Editing a minibinder against a Vulcanisaeta protein

The target was a water stress and hypersensitive response domain-containing protein from Vulcanisaeta, possibly a single domain of it: MSGLAFKAVGIRYDYLHAERLQLIPQQTPITFNVNLVIGPNALVRGDVVEIPFSLAASSNPSLVNISIRGALVIQGDAKQIEDIAKSINSGKPPQFVQVMIGQYVFFEVNLLLKELGIPPAMPITPQPQQRQGEGIMYA

The starting design was a helical minibinder of 83 residues: DFLDDAERIVERILEVLEAYKGDDEDVEVIFERFMNFLRNLAKNVDHDFLAELLAALEEVDYDEYFEDYIEEMKEFLREELEN

The site combined a helical face of the target, running from F96 to K114, with a loop and strand from L4 to G10 and the loop residues P120 and M122. Much of this surface was hydrophobic, with polar groups at Q103, E108, N110 and K114. The binder approached it with its first two helices and the loop after the second. Every structure and outcome described here was computed, and none was measured in an assay.

Trial 1 made the edit D23G in a binder loop, where the aspartate only grazed the target's K114. The ranking was essentially unchanged, so the starting design stayed in place. The glycine made no lasting contact, and the nearby pairing of opposite charges had probably contributed little.

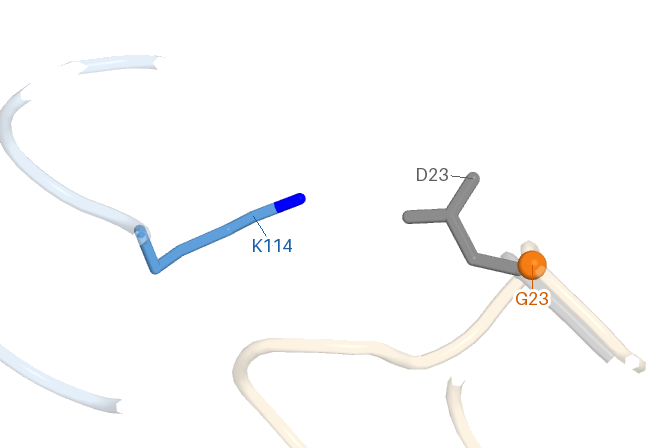
D23G near the target's K114, with the old side chain gray, the new one orange and target residues blue, as in all the close-ups. In every panel, a dashed line is a polar contact in that particular model; a bond that most other predictions lack is treated as absent in the text.

Trial 2 made I30F in the binder's second helix, where the isoleucine lay against the target's F106. The variant ranked higher and became the best design so far. The phenylalanine kept F106 and also reached the target's N110, P120 and M122. Its broad ring probably bridged the target's helix and neighboring loop, a gap that isoleucine was too short to span. Elsewhere, the binder's R33 picked up the target's F107 and its F49 picked up A8, while its L3 left the target's strand.

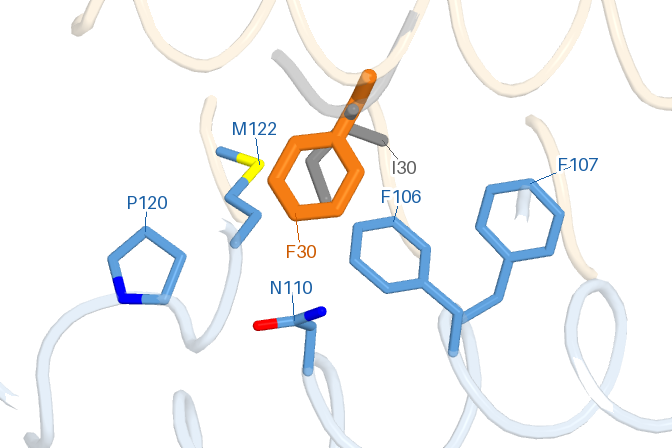
I30F with the target's F106, F107, N110, P120 and M122.

Trial 3 combined R12P in the binder's first helix with F49M in its third. R12 had formed a salt bridge with the target's E108 and rested on L111, while F49 had touched the target's A8. The pair ranked far lower and was dropped. The methionine still met A8, but the proline held nothing on the target. Proline has neither a charge nor a backbone NH, so it may have disturbed the helix as well as removing the salt bridge, although a cost from F49M could not be excluded.

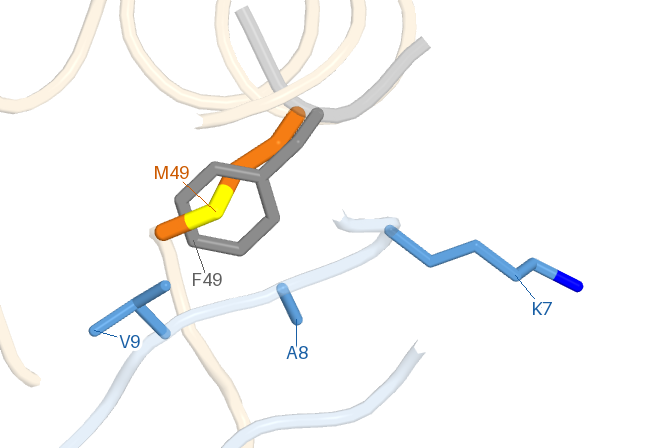
F49M with the target's K7, A8 and V9.

In trial 4 the binder received F30L and F49Y. F30 had covered the target's F106, N110, P120 and M122, and F49 had sat against A8. This design was expected to be a weaker binder and was not kept. The tyrosine preserved the A8 contact, whereas the leucine retained only N110. That agreed with trial 2 in suggesting that an aliphatic side chain filled this space less well than a ring, though the tyrosine may have shared in the loss.

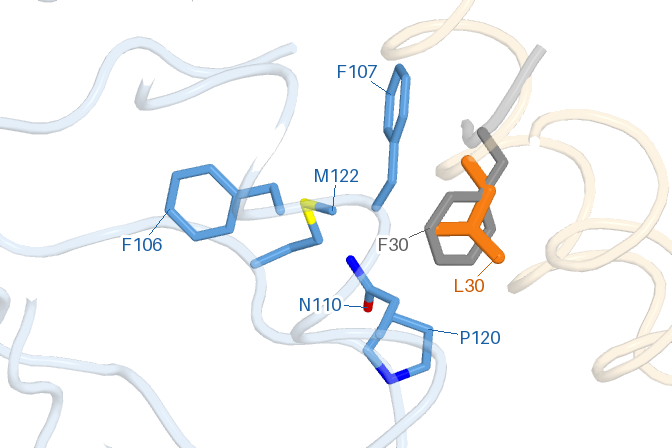
F30L with the target's F106, F107, N110, P120 and M122.

Trial 5 paired Y20M, in the first helix, with D46Q, in the loop after the second. The binder's Y20 had hydrogen-bonded to the backbone of the target's N110 and lain against K114 and P120. D46 had made a backbone-to-backbone hydrogen bond with the target's F6. The variant ranked lower and was set aside. The glutamine kept that bond, added one to the backbone of the target's A5 and lay along A5 to K7, but the methionine touched only P120. Losing the tyrosine's ring and hydroxyl may have outweighed the gains in the loop.

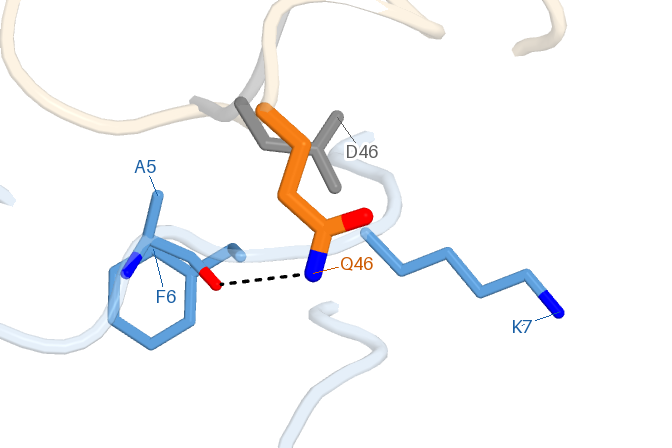
D46Q with the target's A5, F6 and K7.

Trial 6 tried V29A with F49M. The valine, in the binder's second helix, had touched the target's M122, and F49 had touched A8. The result ranked lower, and neither edit was carried forward. Alanine fell short of M122, while methionine again kept A8. The cause could have been the lost hydrophobic contact or a poorer fit of methionine within the binder. The drop was smaller than in trial 3, which shared F49M, suggesting that R12P had been more damaging than V29A.

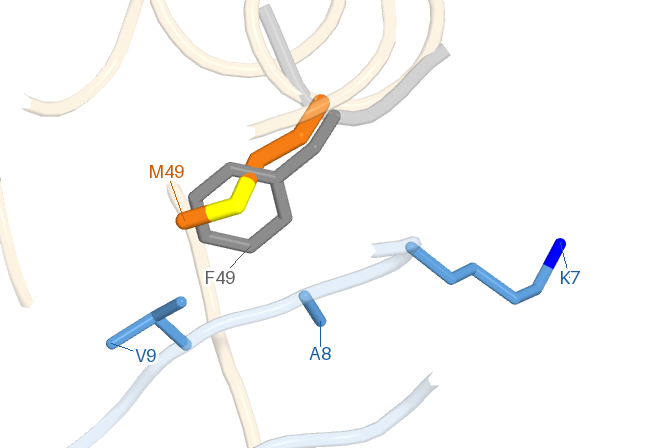
F49M with the target's K7, A8 and V9.

Trial 7 made F34M alone, replacing a ring in the binder's second helix that rested on the target's F107. It ranked level with the best design so far and was not adopted. Methionine kept the same partner, so a flexible hydrophobic chain seemed to serve about as well as a ring.

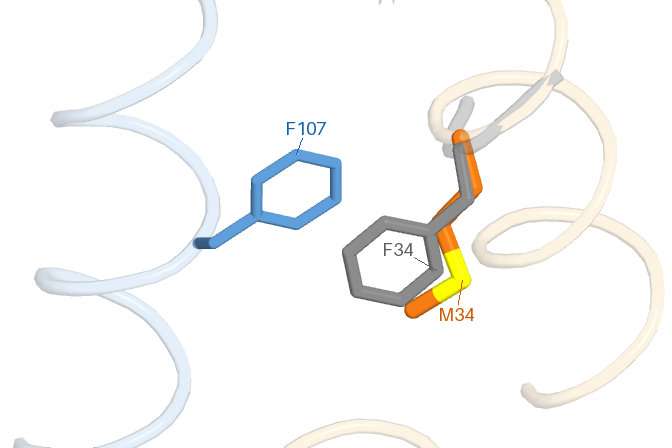
F34M with the target's F107.

Trial 8 made V29Y, enlarging the binder residue that touched the target's M122. The ranking hardly moved, and the valine stayed. The tyrosine lay on the target's F106 in place of M122, apparently trading one hydrophobic contact for another of similar worth.

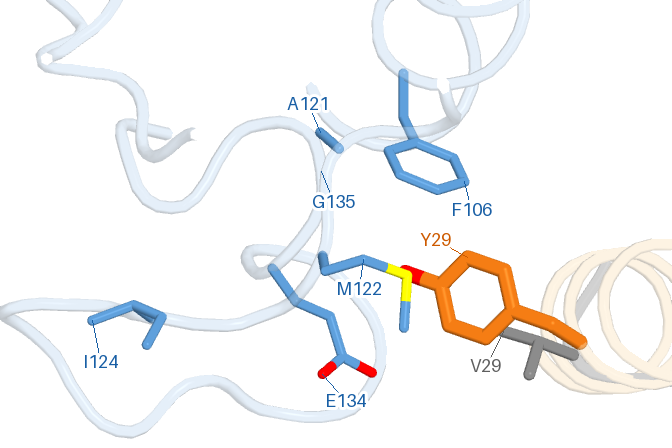
V29Y with the target's F106, M122 and neighboring residues.

Trial 9 brought R12K and R33K into the binder. R12 had paired with the target's E108 and touched L111, while R33, in the second helix, had lain against the target's F106, F107 and A139. The variant was expected to be a stronger binder and became the best design so far, carrying both lysines along with F30. Each lysine kept its arginine's partners, including the salt bridge to E108. Both residue types offer a positive charge on a hydrocarbon stem, and the contacts explained neither the gain nor which edit supplied it.

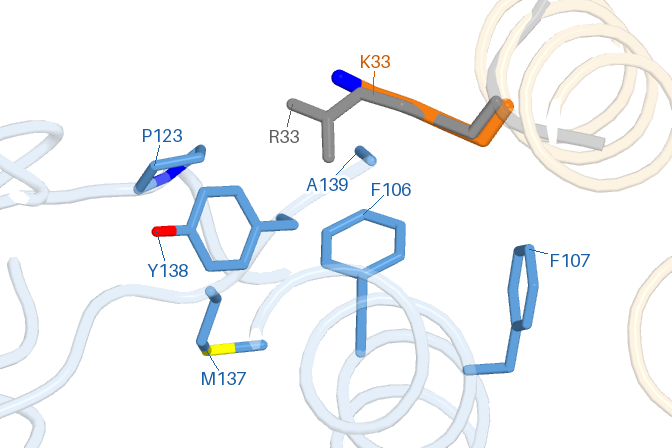
R33K with the target's F106, F107, A139 and neighboring residues.

Trial 10 introduced V16F in the binder's first helix and V45W in the loop after its second. V16 had touched the target's L111, and V45 its F6 and V9. The design ranked lower and was discarded. The phenylalanine spread over the target's F107, N110 and L111. The tryptophan reached F6 through V9, I74, F96 and M100, and hydrogen-bonded to the backbone of A8. However, the binder's K12 lost both E108 and L111, and its E15 lost L111. The added bulk may have shifted the first helix, at a cost the new contacts did not repay.

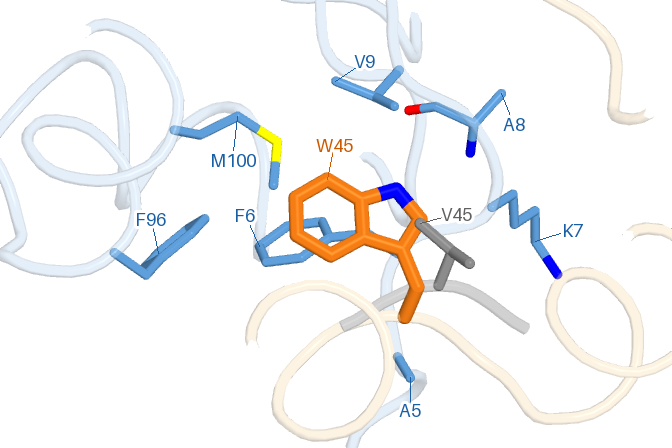
V45W with the target's A5 through V9, F96 and M100.

Trial 11 made L41Y in the binder's second helix, where the leucine lay against the target's M100. This variant was expected to be a weaker binder, so the leucine remained. The tyrosine kept M100, touched the target's V9 and hydrogen-bonded to its backbone. These contacts did not account for the decline, though a large ring with a polar tip may have been awkward in this hydrophobic space.

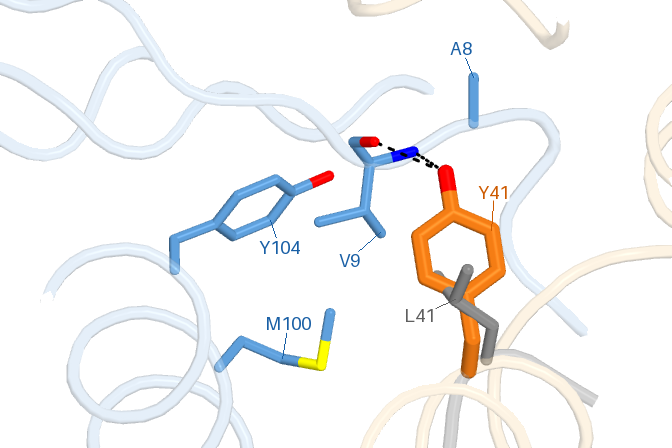
L41Y with the target's A8, V9, M100 and Y104.

Trial 12 combined E15A and F37A. The binder's E15, in the first helix, had touched the target's L111. F37, in the second, had sat among the target's M100, Q103, Y104 and F107. The pair ranked far lower and was dropped. The alanine at 15 lost hold of the target, and the one at 37 kept only Q103. The binder's K12 also lost its salt bridge, and K33 left F107. Removing a central ring probably left a hollow in the interface, although the two edits were not separated.

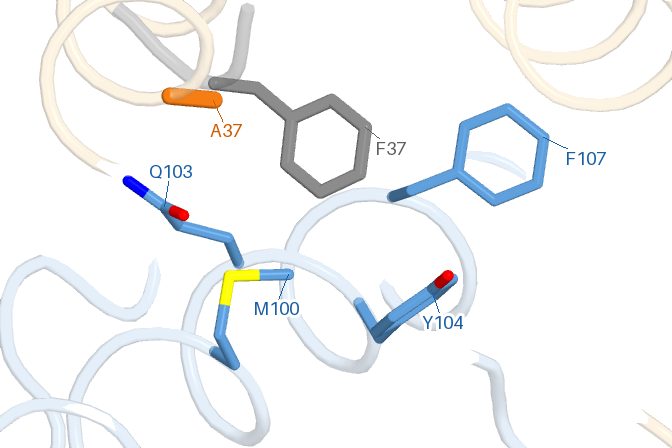
F37A with the target's M100, Q103, Y104 and F107.

Trial 13 made K12R and F37V in the binder. K12 had engaged the target's E108 and L111, and F37 its M100, Q103, Y104 and F107. The design was expected to be a much weaker binder and was not kept. Arginine preserved the lysine's contacts, while valine lost Y104 but still touched the rest. Earlier designs had tolerated arginine at 12, so suspicion fell mainly on the valine, which is small and poorly suited to helices. As in trial 12, though, position 37 had not changed alone.

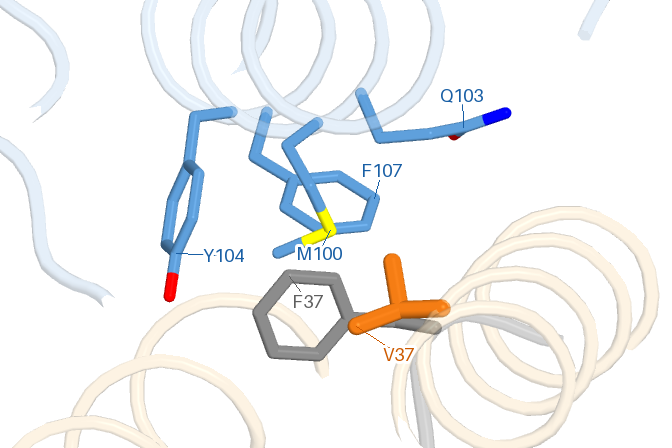
F37V with the target's M100, Q103, Y104 and F107.

Trial 14 made N44Y at the end of the binder's second helix. The asparagine had rested on the target's F6 and shared a backbone-to-backbone hydrogen bond with it. The variant ranked about the same and was not adopted. Tyrosine kept both interactions and reached the target's F96 as well, to no evident benefit. The hydrogen bond probably survived because it did not involve the side chain.

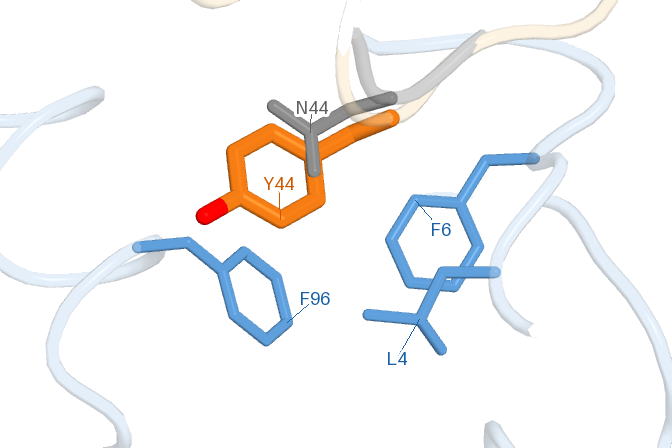
N44Y with the target's L4, F6 and F96.

Trial 15 paired F34M with N44L. The binder's F34 had touched the target's F107, and N44 had lain on F6 and bonded to its backbone. The combination ranked higher, and both edits entered the best design so far. Methionine kept F107. Leucine lay against the target's F6, F96 and M100 and made backbone hydrogen bonds with both A5 and F6. The binder's D5, V16 and L41 also gained the target's G10, F107 and V9, respectively. Leucine may have nestled into this hydrophobic corner better than asparagine or tyrosine. F34M alone had been neutral in an earlier design, which pointed toward N44L, but the leucine was never tried by itself.

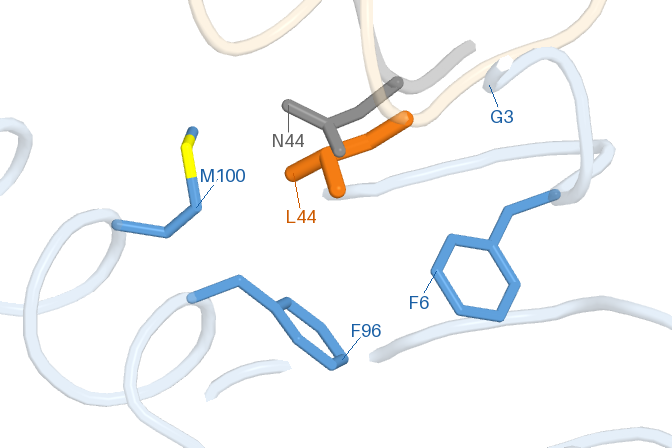
N44L with the target's G3, F6, F96 and M100.

Trial 16 made I9P and K12A in the binder's first helix. I9 had touched the target's Y104, and K12 had held E108 and L111. The variant ranked far lower and was discarded. No reliable bound arrangement emerged, so new contacts could not be assigned. Proline may have broken the helix while alanine removed the charge facing E108, and either could have contributed.

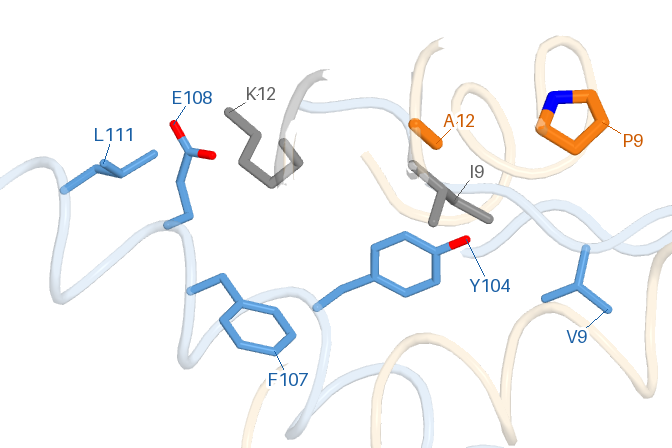
I9P and K12A laid onto the earlier design's pose, with the target's V9, Y104, F107, E108 and L111.

Trial 17 combined F2H and Y20T, also in the first helix. The binder's F2 had no persistent partner on the target, whereas Y20 had bonded to the backbone of the target's N110 and lain against K114 and P120. The result was expected to be a weaker binder and was set aside. Histidine only brushed the target's K7 and A8, and threonine kept none of the tyrosine's contacts. The shorter reach at 20 was a plausible cause, in line with trial 5, though F2H might also have mattered.

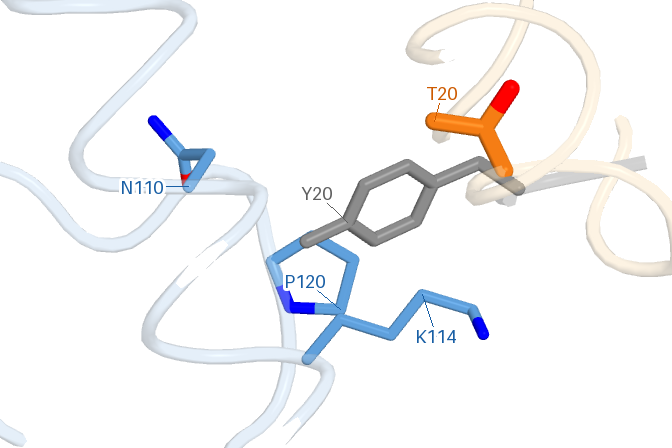
Y20T with the target's N110, K114 and P120.

Trial 18 made Y20S and D26F in the binder. Y20 had engaged the target's N110, K114 and P120, while D26, in the second helix, had only skimmed P120. The pair ranked far lower and was not kept. Serine scarcely reached P120, and the new phenylalanine settled on N110 and P120, while the binder's F30 lost P120. The new ring may have crowded F30 without replacing the tyrosine's hydrogen bond. Serine, like threonine, has a hydroxyl but was probably too short to deliver it.

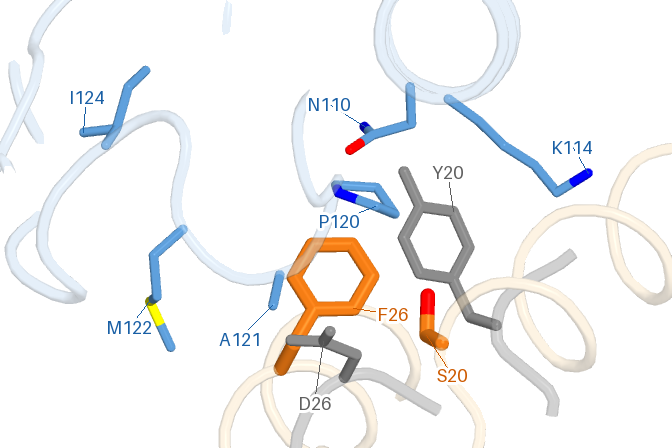
Y20S and D26F with the target's N110, K114, P120 and neighboring loop residues.

The best design overall was the one from trial 15, carrying R12K, I30F, R33K, F34M and N44L. It ranked far higher than the start, and its interface was predicted with confidence. Its sequence was: DFLDDAERIVEKILEVLEAYKGDDEDVEVFFEKMMNFLRNLAKLVDHDFLAELLAALEEVDYDEYFEDYIEEMKEFLREELEN

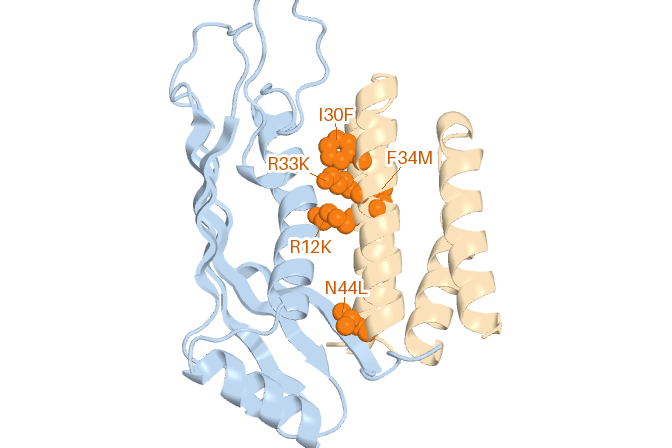
The whole final complex, with the target pale blue, the binder pale orange and the side chains that differ from the start shown as orange spheres.

Taken together, the predictions favored a binder that covered the target's hydrophobic helical face with well-fitted side chains. The clearest preference was for phenylalanine at binder position 30, spanning the target's F106, N110, P120 and M122. They also supported phenylalanine at 37, among the target's M100, Q103, Y104 and F107, and tyrosine at 20, reaching the backbone of N110, although those positions were only changed alongside others. Near the target's F6, V9, F96 and M100, they favored leucines at binder positions 41 and 44, with backbone hydrogen bonds from 44 and 46 to the target's loop. A positive residue at 12 facing the target's E108 featured in every leading design, and lysines at 12 and 33 together outranked arginines. Position 34 accepted phenylalanine or methionine, position 29 valine or tyrosine, and position 23 aspartate or glycine.

The predictions went against designs with proline in the first helix, smaller residues at 20, 30 or 37, tyrosine at 41, or bulky rings at 16 and 45 together. Added contacts were no guarantee of a higher rank, especially when established ones were lost along the way.